# Mutating a minibinder against a haloacid dehalogenase-like hydrolase

The target is a haloacid dehalogenase-like hydrolase from Lachnospiraceae.

Target sequence: MQEKLKKIKVLFGDVDNTLLCLKMYNEAGKRIVGFEDANDWLKYNINNNAYIKCQAPRGVKNLIDDLHFNQGVKIYGLTECSNSFEYNSKYNRLRECYPGVFEHHGDLISTESRHKKVLIMKMIAERDGYNMDEIMFIDDSYTEIMEAFGAGILSMHTTEVMERFMK

Starting binder: SSEPNLSAVEIAQLMLKARRLLKKPGGPSPEDREEARKLLDRYKRQKKKFGPEFKYYSNIFGEEWVEDAERQLQ

This is the structural model for those sequences.
């Protein structure tokens, strides 16, 4: 693993439940309404800005900070957003949770369409001259992870990131 | 318009395809230049149809890339 990480020049990370931990419980321990349905989540976020209290999971933050500040790796968020409010909510919270990492709006990339993340990563690889073995992708969707793996991208599920980098 | 609306990622693909044609080793043929112009024109139309929020989605190619493509097409 360490040999593979030394080759990485760019990392793409999903936002929801990867770069930011979405809360299912409030501080009083009561379950937050709106997690049963994706549409309920979107309505909840518009009305409440669900990202304002989200935190970076420690293992993910350890990986991101190490790659970015110690190895000079470029970090992108790569997420699906329904509207500009959701985009800006994610972006603003990423800036707070990852100081010095997400400095420009272009550092958070959004798509309207599911399952386009590998295509976007390939487009940026062509744009910036990255080889496939220089890209890392982290996400909590096994489907997206397996698609990235099939493209030759070092892809890791969020739970493995947490297990490997919690220290 | 008879042209279907494209997603933001599909719009970005138009610019990438145009760039591939314009950046061929040895330079683009006249046919490549004409196809690249069609792709660039379609990119501009689709970006306009998408609206001002395009900058928040898959906006991988900023204005400098459009300007560079236009210079190469004259």
């Amino acid at each position: 693993m360490q040999e593979k990480l030394k080759k990485i020049k760019v990392l793409f990370g999903d936002v929801d439940n990867t770069l930011l931990c979405l809360k299912m419980y409030n501080e009083a321990g009561k379950r937050i309404v709106g997690f049963e349905d994706a549409n309920d989540w979107l309505k909840y976020n518009i009305n409440n800005n669900a990202y304002i209290k989200c935190q970076a999971p420690r293992g993910v933050k350890n990986l991101i900070d190490d790659l970015h500040f110690n190895q000079g790796v470029k970090i992108y968020g790569l997420t699906e957003c329904s509207n500009s409010f959701e985009y800006n909510s994610k972006y603003n919270r990423l800036r707070e949770c990852y100081p010095g990492v997400f400095e420009h709006h272009g550092d958070l990339i959004s798509t309207e369409s599911r399952h386009k993340k590998v295509l976007i990563m390939k487009m940026i690889a062509e744009r910036d001259g990255y080889n496939m073995d220089e890209i890392m992708f982290i996400d909590d969707s096994y489907t997206e992870i397996m698609e990235a793996f099939g493209a030759g991208i070092l892809s890791m599920h969020t739970t493995e990131v947490m297990e490997r980098f919690m220290k | 318009s008879s042209e279907p609306n494209l997603s933001a990622v599909e719009i970005a693909q138009l610019m990438l395809k145009a760039r591939r044609l314009l950046k061929k080793p040895g330079g683009p043929s006249p046919e490549d230049r004409e196809e690249a112009r069609k792709l660039l024109d379609r990119y501009k139309r689709q970006k306009k149809k998408f609206g001002p929020e395009f900058k928040y989605y898959s906006n991988i190619f900023g204005e400098e890339w459009v300007e560079d493509a236009e210079r190469q097409l004259q």

Every structure and binding change here is a computer prediction, not a lab measurement.

## Leu16Asn + Tyr56Trp

True or false: this mutant strengthens predicted binding.

Result: False; it gets far weaker. In the starting design, our first incumbent, Leu16 (helix 1) rests against target Met123 and Glu126, and Tyr56 (helix 3) against target Ser84 and Tyr87. The mutant has no reliable placement, and either the polar asparagine or the bulkier tryptophan could be responsible.

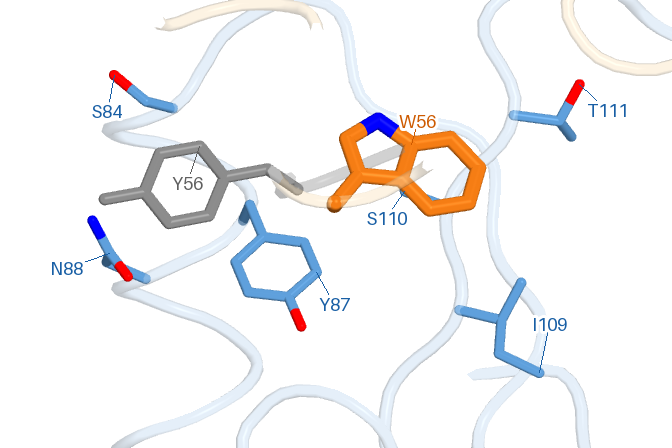
Tyr56Trp overlaid on the earlier pose near target Ser84 and Tyr87, with the old side chain gray, the new orange and target residues blue. The close-ups each come from a single predicted structure, whose polar contacts are dashed; the description keeps to bonds found in a majority of the models.

## Lys49Ala + Trp65His

Verdict on this pair?

Result: Beneficial, by prediction. Position 49 (helix 2) makes no lasting target contact either way. In helix 4, tryptophan leans on target Arg127, which the smaller histidine only grazes. Binder Val9 and Tyr57 also lose contacts, so the contacts don't explain the gain. Both mutations join the incumbent.

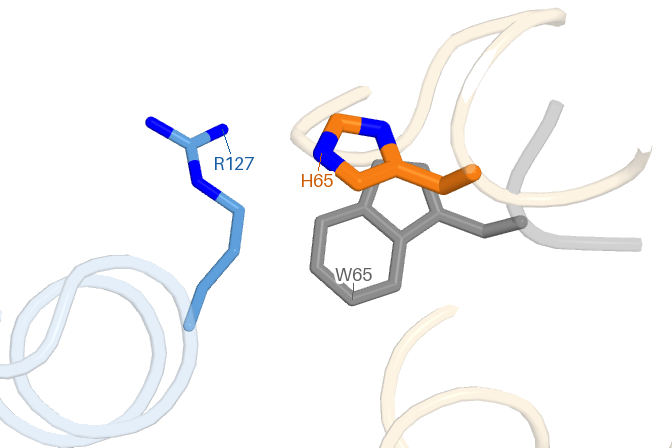
Trp65His beside target Arg127.

## Leu16Phe

Is this mutation's effect on predicted affinity enhancing, neutral or detrimental?

Result: Strongly detrimental. Leucine's contacts with target Met123 and Glu126 give way to an uncertain binding mode. Phenylalanine is hydrophobic too, so shape probably matters here.

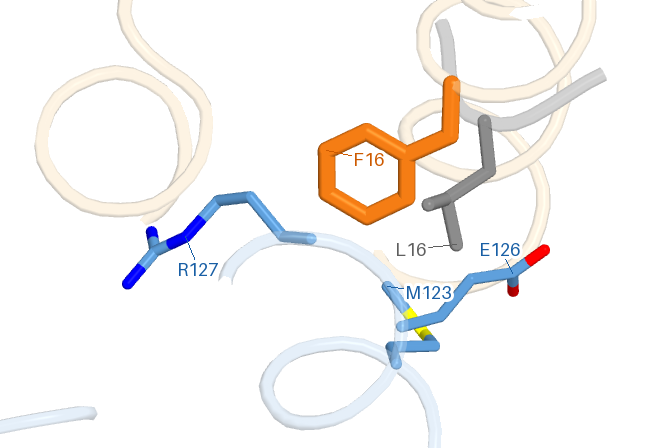
Leu16Phe near target Met123, Glu126 and Arg127.

## Gln13Tyr + Arg19Asp

What does this pair do to modelled binding?

Result: It impairs it severely. In helix 1, Gln13 lies against target Met123 and Arg19 brushes target Arg127. The mutant cannot be placed with confidence, leaving the added ring and the charge reversal both suspect.

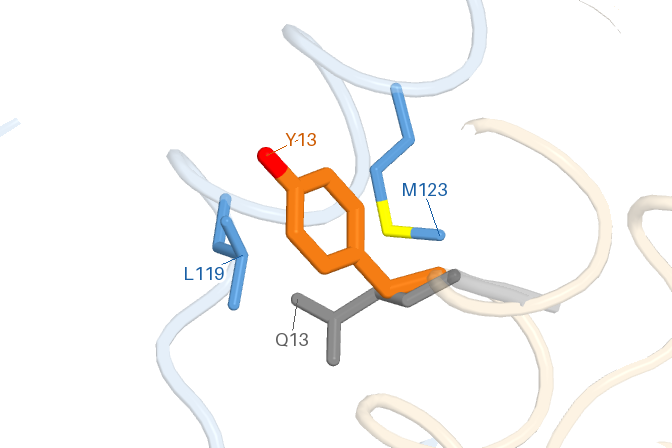
Gln13Tyr near target Leu119 and Met123.

## Ala12Val

Is this a gain-of-affinity substitution?

Result: No, predicted affinity falls sharply. Ala12 (helix 1) only skims target Met123, yet valine leaves the docking uncertain. Its branched side chain may crowd the interface or suit the helix less well.

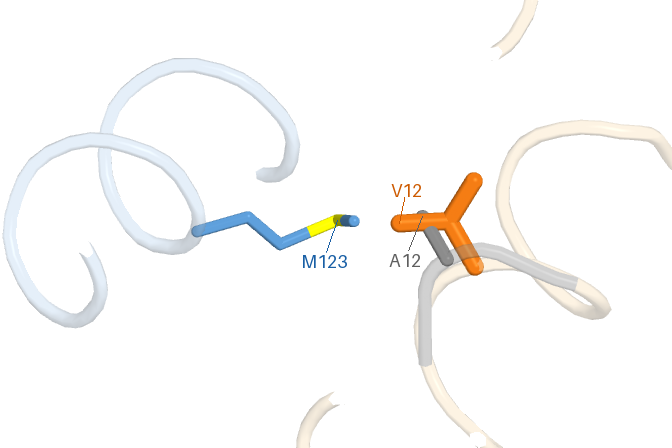
Ala12Val beside target Met123.

## Ser7Tyr + Arg20Leu

True or false: this mutant strengthens predicted binding.

Result: False; it gets much weaker. Binder loop residue Ser7 hydrogen-bonds to target His115, and Arg20 (helix 1) forms a salt bridge with target Glu126. No dependable complex emerges. Leucine cannot keep that bridge, though the tyrosine may also hurt.

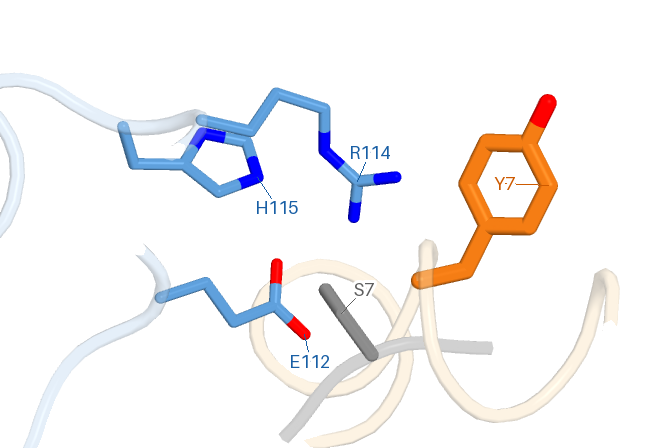
Ser7Tyr near target Glu112, Arg114 and His115.

## Arg19Gln + Ile60Gln

Verdict on this pair?

Result: Highly detrimental in the model. Binder Arg19 only brushes target Arg127, but loop residue Ile60 nestles against target Met123 and Ile124, its backbone hydrogen-bonding to Arg127. The mutant's placement is unreliable. A polar amide on that greasy patch is a plausible, unisolated cause.

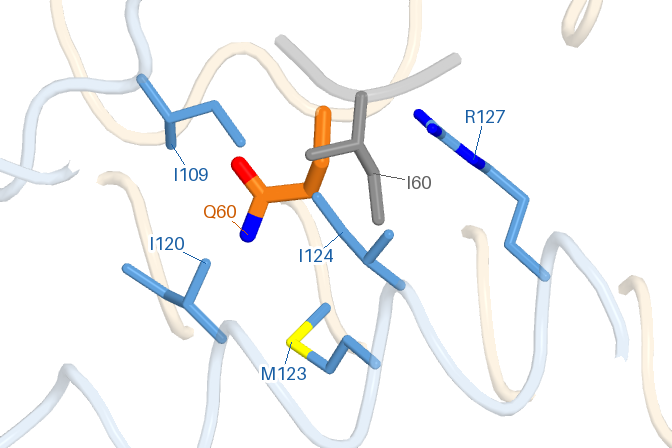
Ile60Gln among target Ile120, Met123, Ile124 and Arg127.

## Gln13Met + Tyr57Gln

How does this pair classify for predicted affinity: enhancing, neutral or detrimental?

Result: Enhancing. Binder Met13 keeps glutamine's contact with target Met123, now with a nonpolar side chain. In the binder's loop, Tyr57 lay against target Ser110, whereas Gln57 hydrogen-bonds to the target's Cys81 backbone. Binder Tyr56 and Asn59 gain hydrogen bonds to target Ser110 and Tyr87, respectively. The credit can't be divided, and both mutations carry forward.

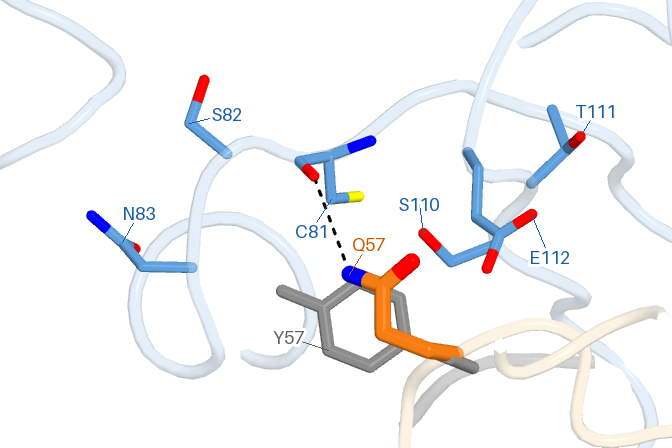
Tyr57Gln near target Cys81, Ser110 and Glu112.

## Ser7Tyr + Ala12Tyr

What does this pair do to modelled binding?

Result: It impairs it greatly. The incumbent's Ser7 and Ala12 lightly touch target Glu112 and Met123, respectively. With tyrosines there, no convincing pose emerges, perhaps because one or both sites lack room.

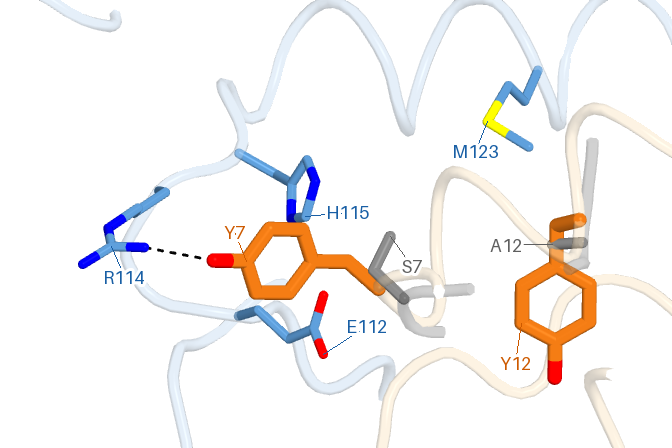
Ser7Tyr + Ala12Tyr near target Glu112, His115 and Met123.

## Ser58Ile + Asn59Leu

Does this mutant gain affinity?

Result: No, it is predicted to lose a great deal. In the binder's loop, Ser58 pairs backbone to backbone with target Ser110, while Asn59 hydrogen-bonds to target Tyr87 and the Leu108 and Ser110 backbones. Ile58 makes only glancing contacts, and Leu59 settles against target His105 and Gly106. Hydrophobic contact seems a poor substitute for bonding to this target strand.

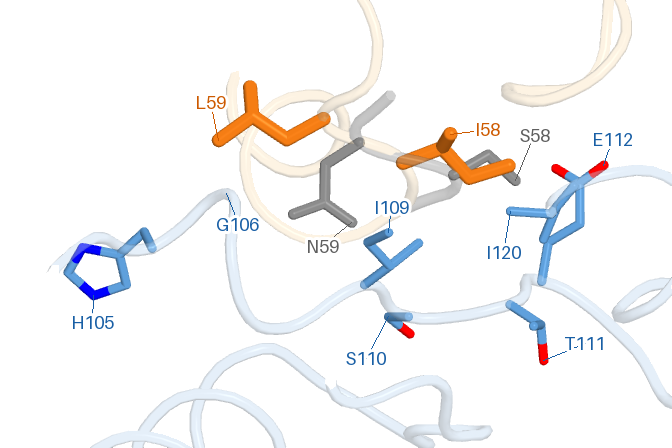
Ser58Ile + Asn59Leu near target His105, Gly106 and Ser110.

## Tyr56Phe + Gln57Phe

True or false: this mutant strengthens predicted binding.

Result: False; it gets far weaker. Binder Tyr56 sits against target Ser84 and Tyr87, and Gln57 bonds to the target's Cys81 backbone. Phenylalanine side chains cannot make such hydrogen bonds, which may be why the mutant finds no trustworthy position.

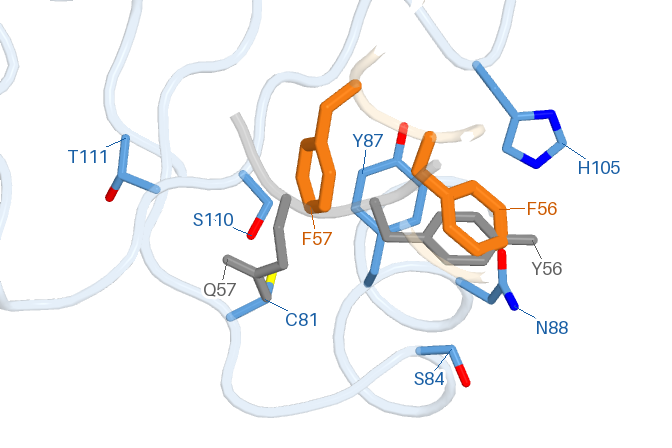
Tyr56Phe + Gln57Phe near target Cys81, Ser84 and Tyr87.

## Lys55Asp

Verdict on this mutation?

Result: Beneficial, as computed. Neither residue at position 55 (helix 3) holds a target contact, so the effect looks indirect. Neighboring Tyr56 now hydrogen-bonds to the target's Ser84 backbone and pairs backbones with target Ser110, while binder Gln57 gains a bond to Ser110. The charge reversal may help seat this segment. Asp55 joins the incumbent.

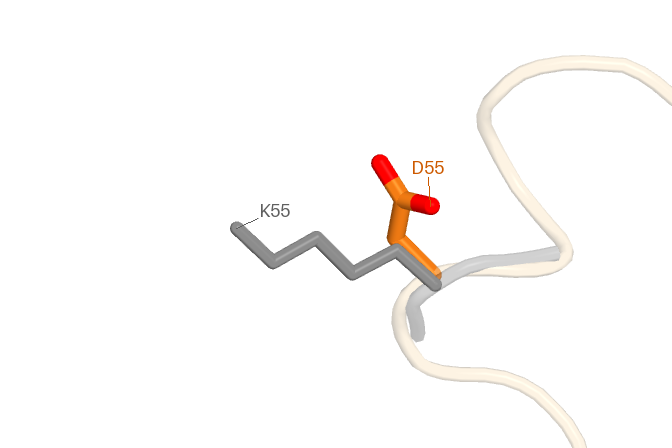
Lys55Asp, with no target residue close enough to draw.

## Leu16Met + Arg20Asn

Is the predicted effect of this pair enhancing, neutral or detrimental?

Result: Strongly detrimental. Binder Met16 keeps leucine's partners and reaches target Arg127, but Asn20 reduces the salt bridge with target Glu126 to a hydrogen bond. The bonds that arrived with Asp55 also disappear. The lost charge pair may matter, though it isn't tested alone.

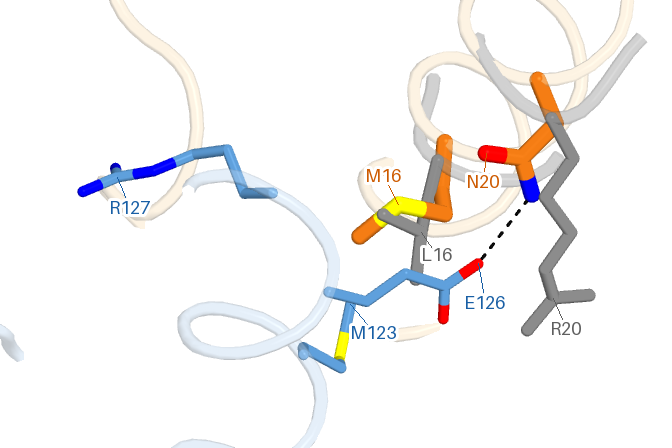
Leu16Met + Arg20Asn near target Met123, Glu126 and Arg127.

## Gln57Phe + His65Tyr

What does this pair do to modelled binding?

Result: It impairs it badly. Binder Tyr65 contacts target Arg127, as histidine now does. Phe57 lies against target Cys81, Asn83, Ser110 and Glu112 but forfeits glutamine's hydrogen bonds, and binder Tyr56 loses its own. New bonds from binder Glu53 to target Ser84 apparently don't compensate.

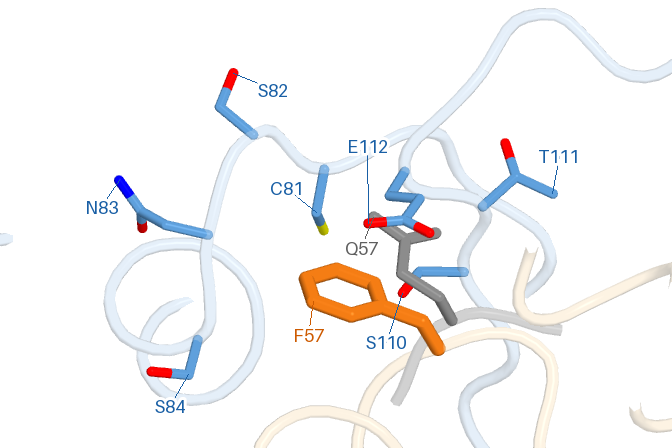
Gln57Phe near target Cys81, Asn83, Ser110 and Glu112.

## Tyr56Phe + Gln57Phe, with Asp55

Does this pair gain affinity in the Asp55 background?

Result: No, predicted affinity drops steeply. Binder Phe56 retains only its contacts with target Ser84 and Tyr87, and Phe57 touches target Cys81, Asn83 and Ser110. Both positions lose their hydrogen bonds, suggesting that packing alone is insufficient here.

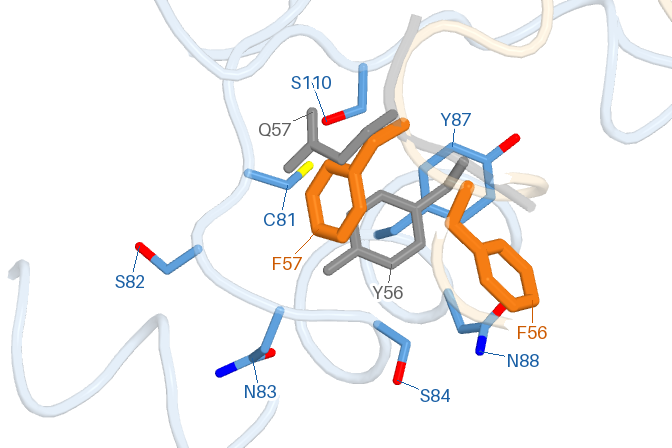
Tyr56Phe + Gln57Phe near target Cys81, Ser84, Tyr87 and Ser110.

## Gln57Ile

True or false: this mutation strengthens predicted binding.

Result: False; it gets much weaker. Binder Gln57 hydrogen-bonds to target Ser110 and the Cys81 and Glu112 backbones. Isoleucine's side chain cannot, and the docking becomes uncertain. This lone change supports a need for glutamine's slender, polar reach.

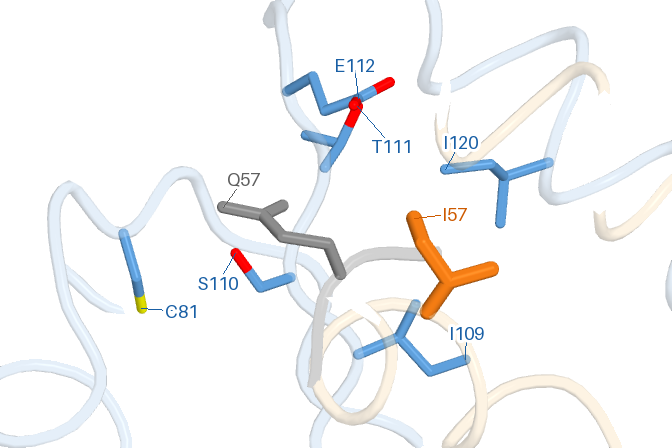
Gln57Ile overlaid on the earlier pose near target Cys81, Ser110 and Glu112.

## Leu16Asp

Verdict on this mutation?

Result: Very detrimental, by prediction. Binder Asp16 still touches target Met123 but loses target Glu126, and binder Tyr56 drops its bond to target Ser84. A short acid probably suits neither a hydrophobic neighbor nor a like-charged one.

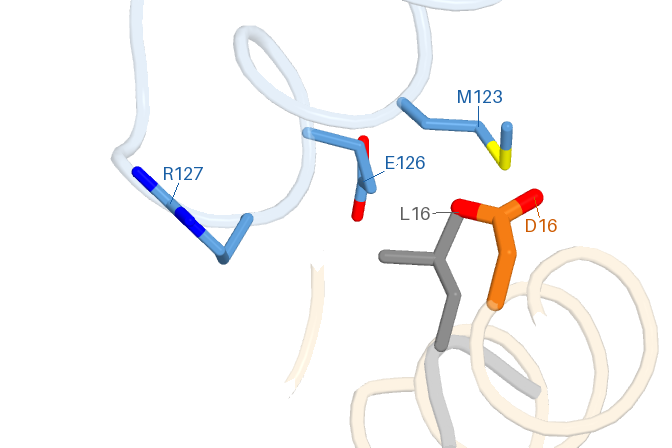
Leu16Asp near target Met123, Glu126 and Arg127.

## What this target wants

The best design carries Gln13Met + Lys49Ala + Lys55Asp + Tyr57Gln + Trp65His. It is predicted to bind far better than the start, with a confidently modelled interface.

Final binder: SSEPNLSAVEIAMLMLKARRLLKKPGGPSPEDREEARKLLDRYKRQKKAFGPEFDYQSNIFGEEHVEDAERQLQ

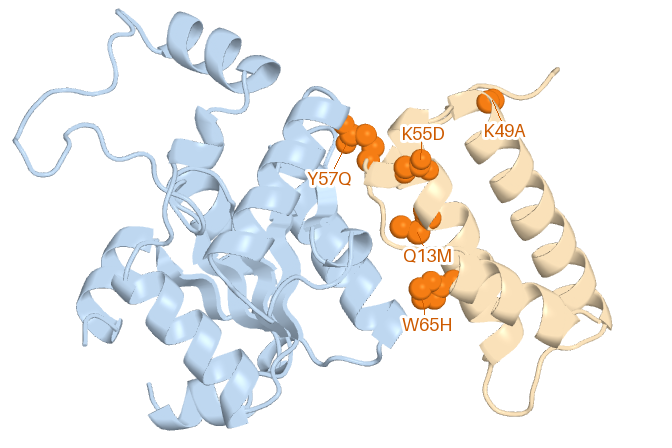
The final complex, target pale blue and binder pale orange, with side chains that differ from the start as orange spheres.

Along the target's strand around Ser110 and its neighboring residues, the predictions favor hydrogen bonding from binder Tyr56, Gln57, Ser58 and Asn59. Asp55 appears to support this segment indirectly.

On the target helix bearing Leu119, Ile120, Met123 and Ile124, they favor hydrophobic, nonaromatic side chains: binder Val9, Met13, Leu16 and Ile60, with a small Ala12 alongside. At that helix's charged end, binder Arg20 pairs with target Glu126, while binder Phe61 and His65 rest against target Arg127.

The clearest things to avoid, each predicted to be costly on its own, are valine at binder position 12, phenylalanine or aspartate at 16, and isoleucine at 57. On evidence from paired mutations only, the predictions also discourage tyrosine at 7, replacing Arg19, Arg20, Tyr56 or Ile60, and making positions 58 and 59 hydrophobic.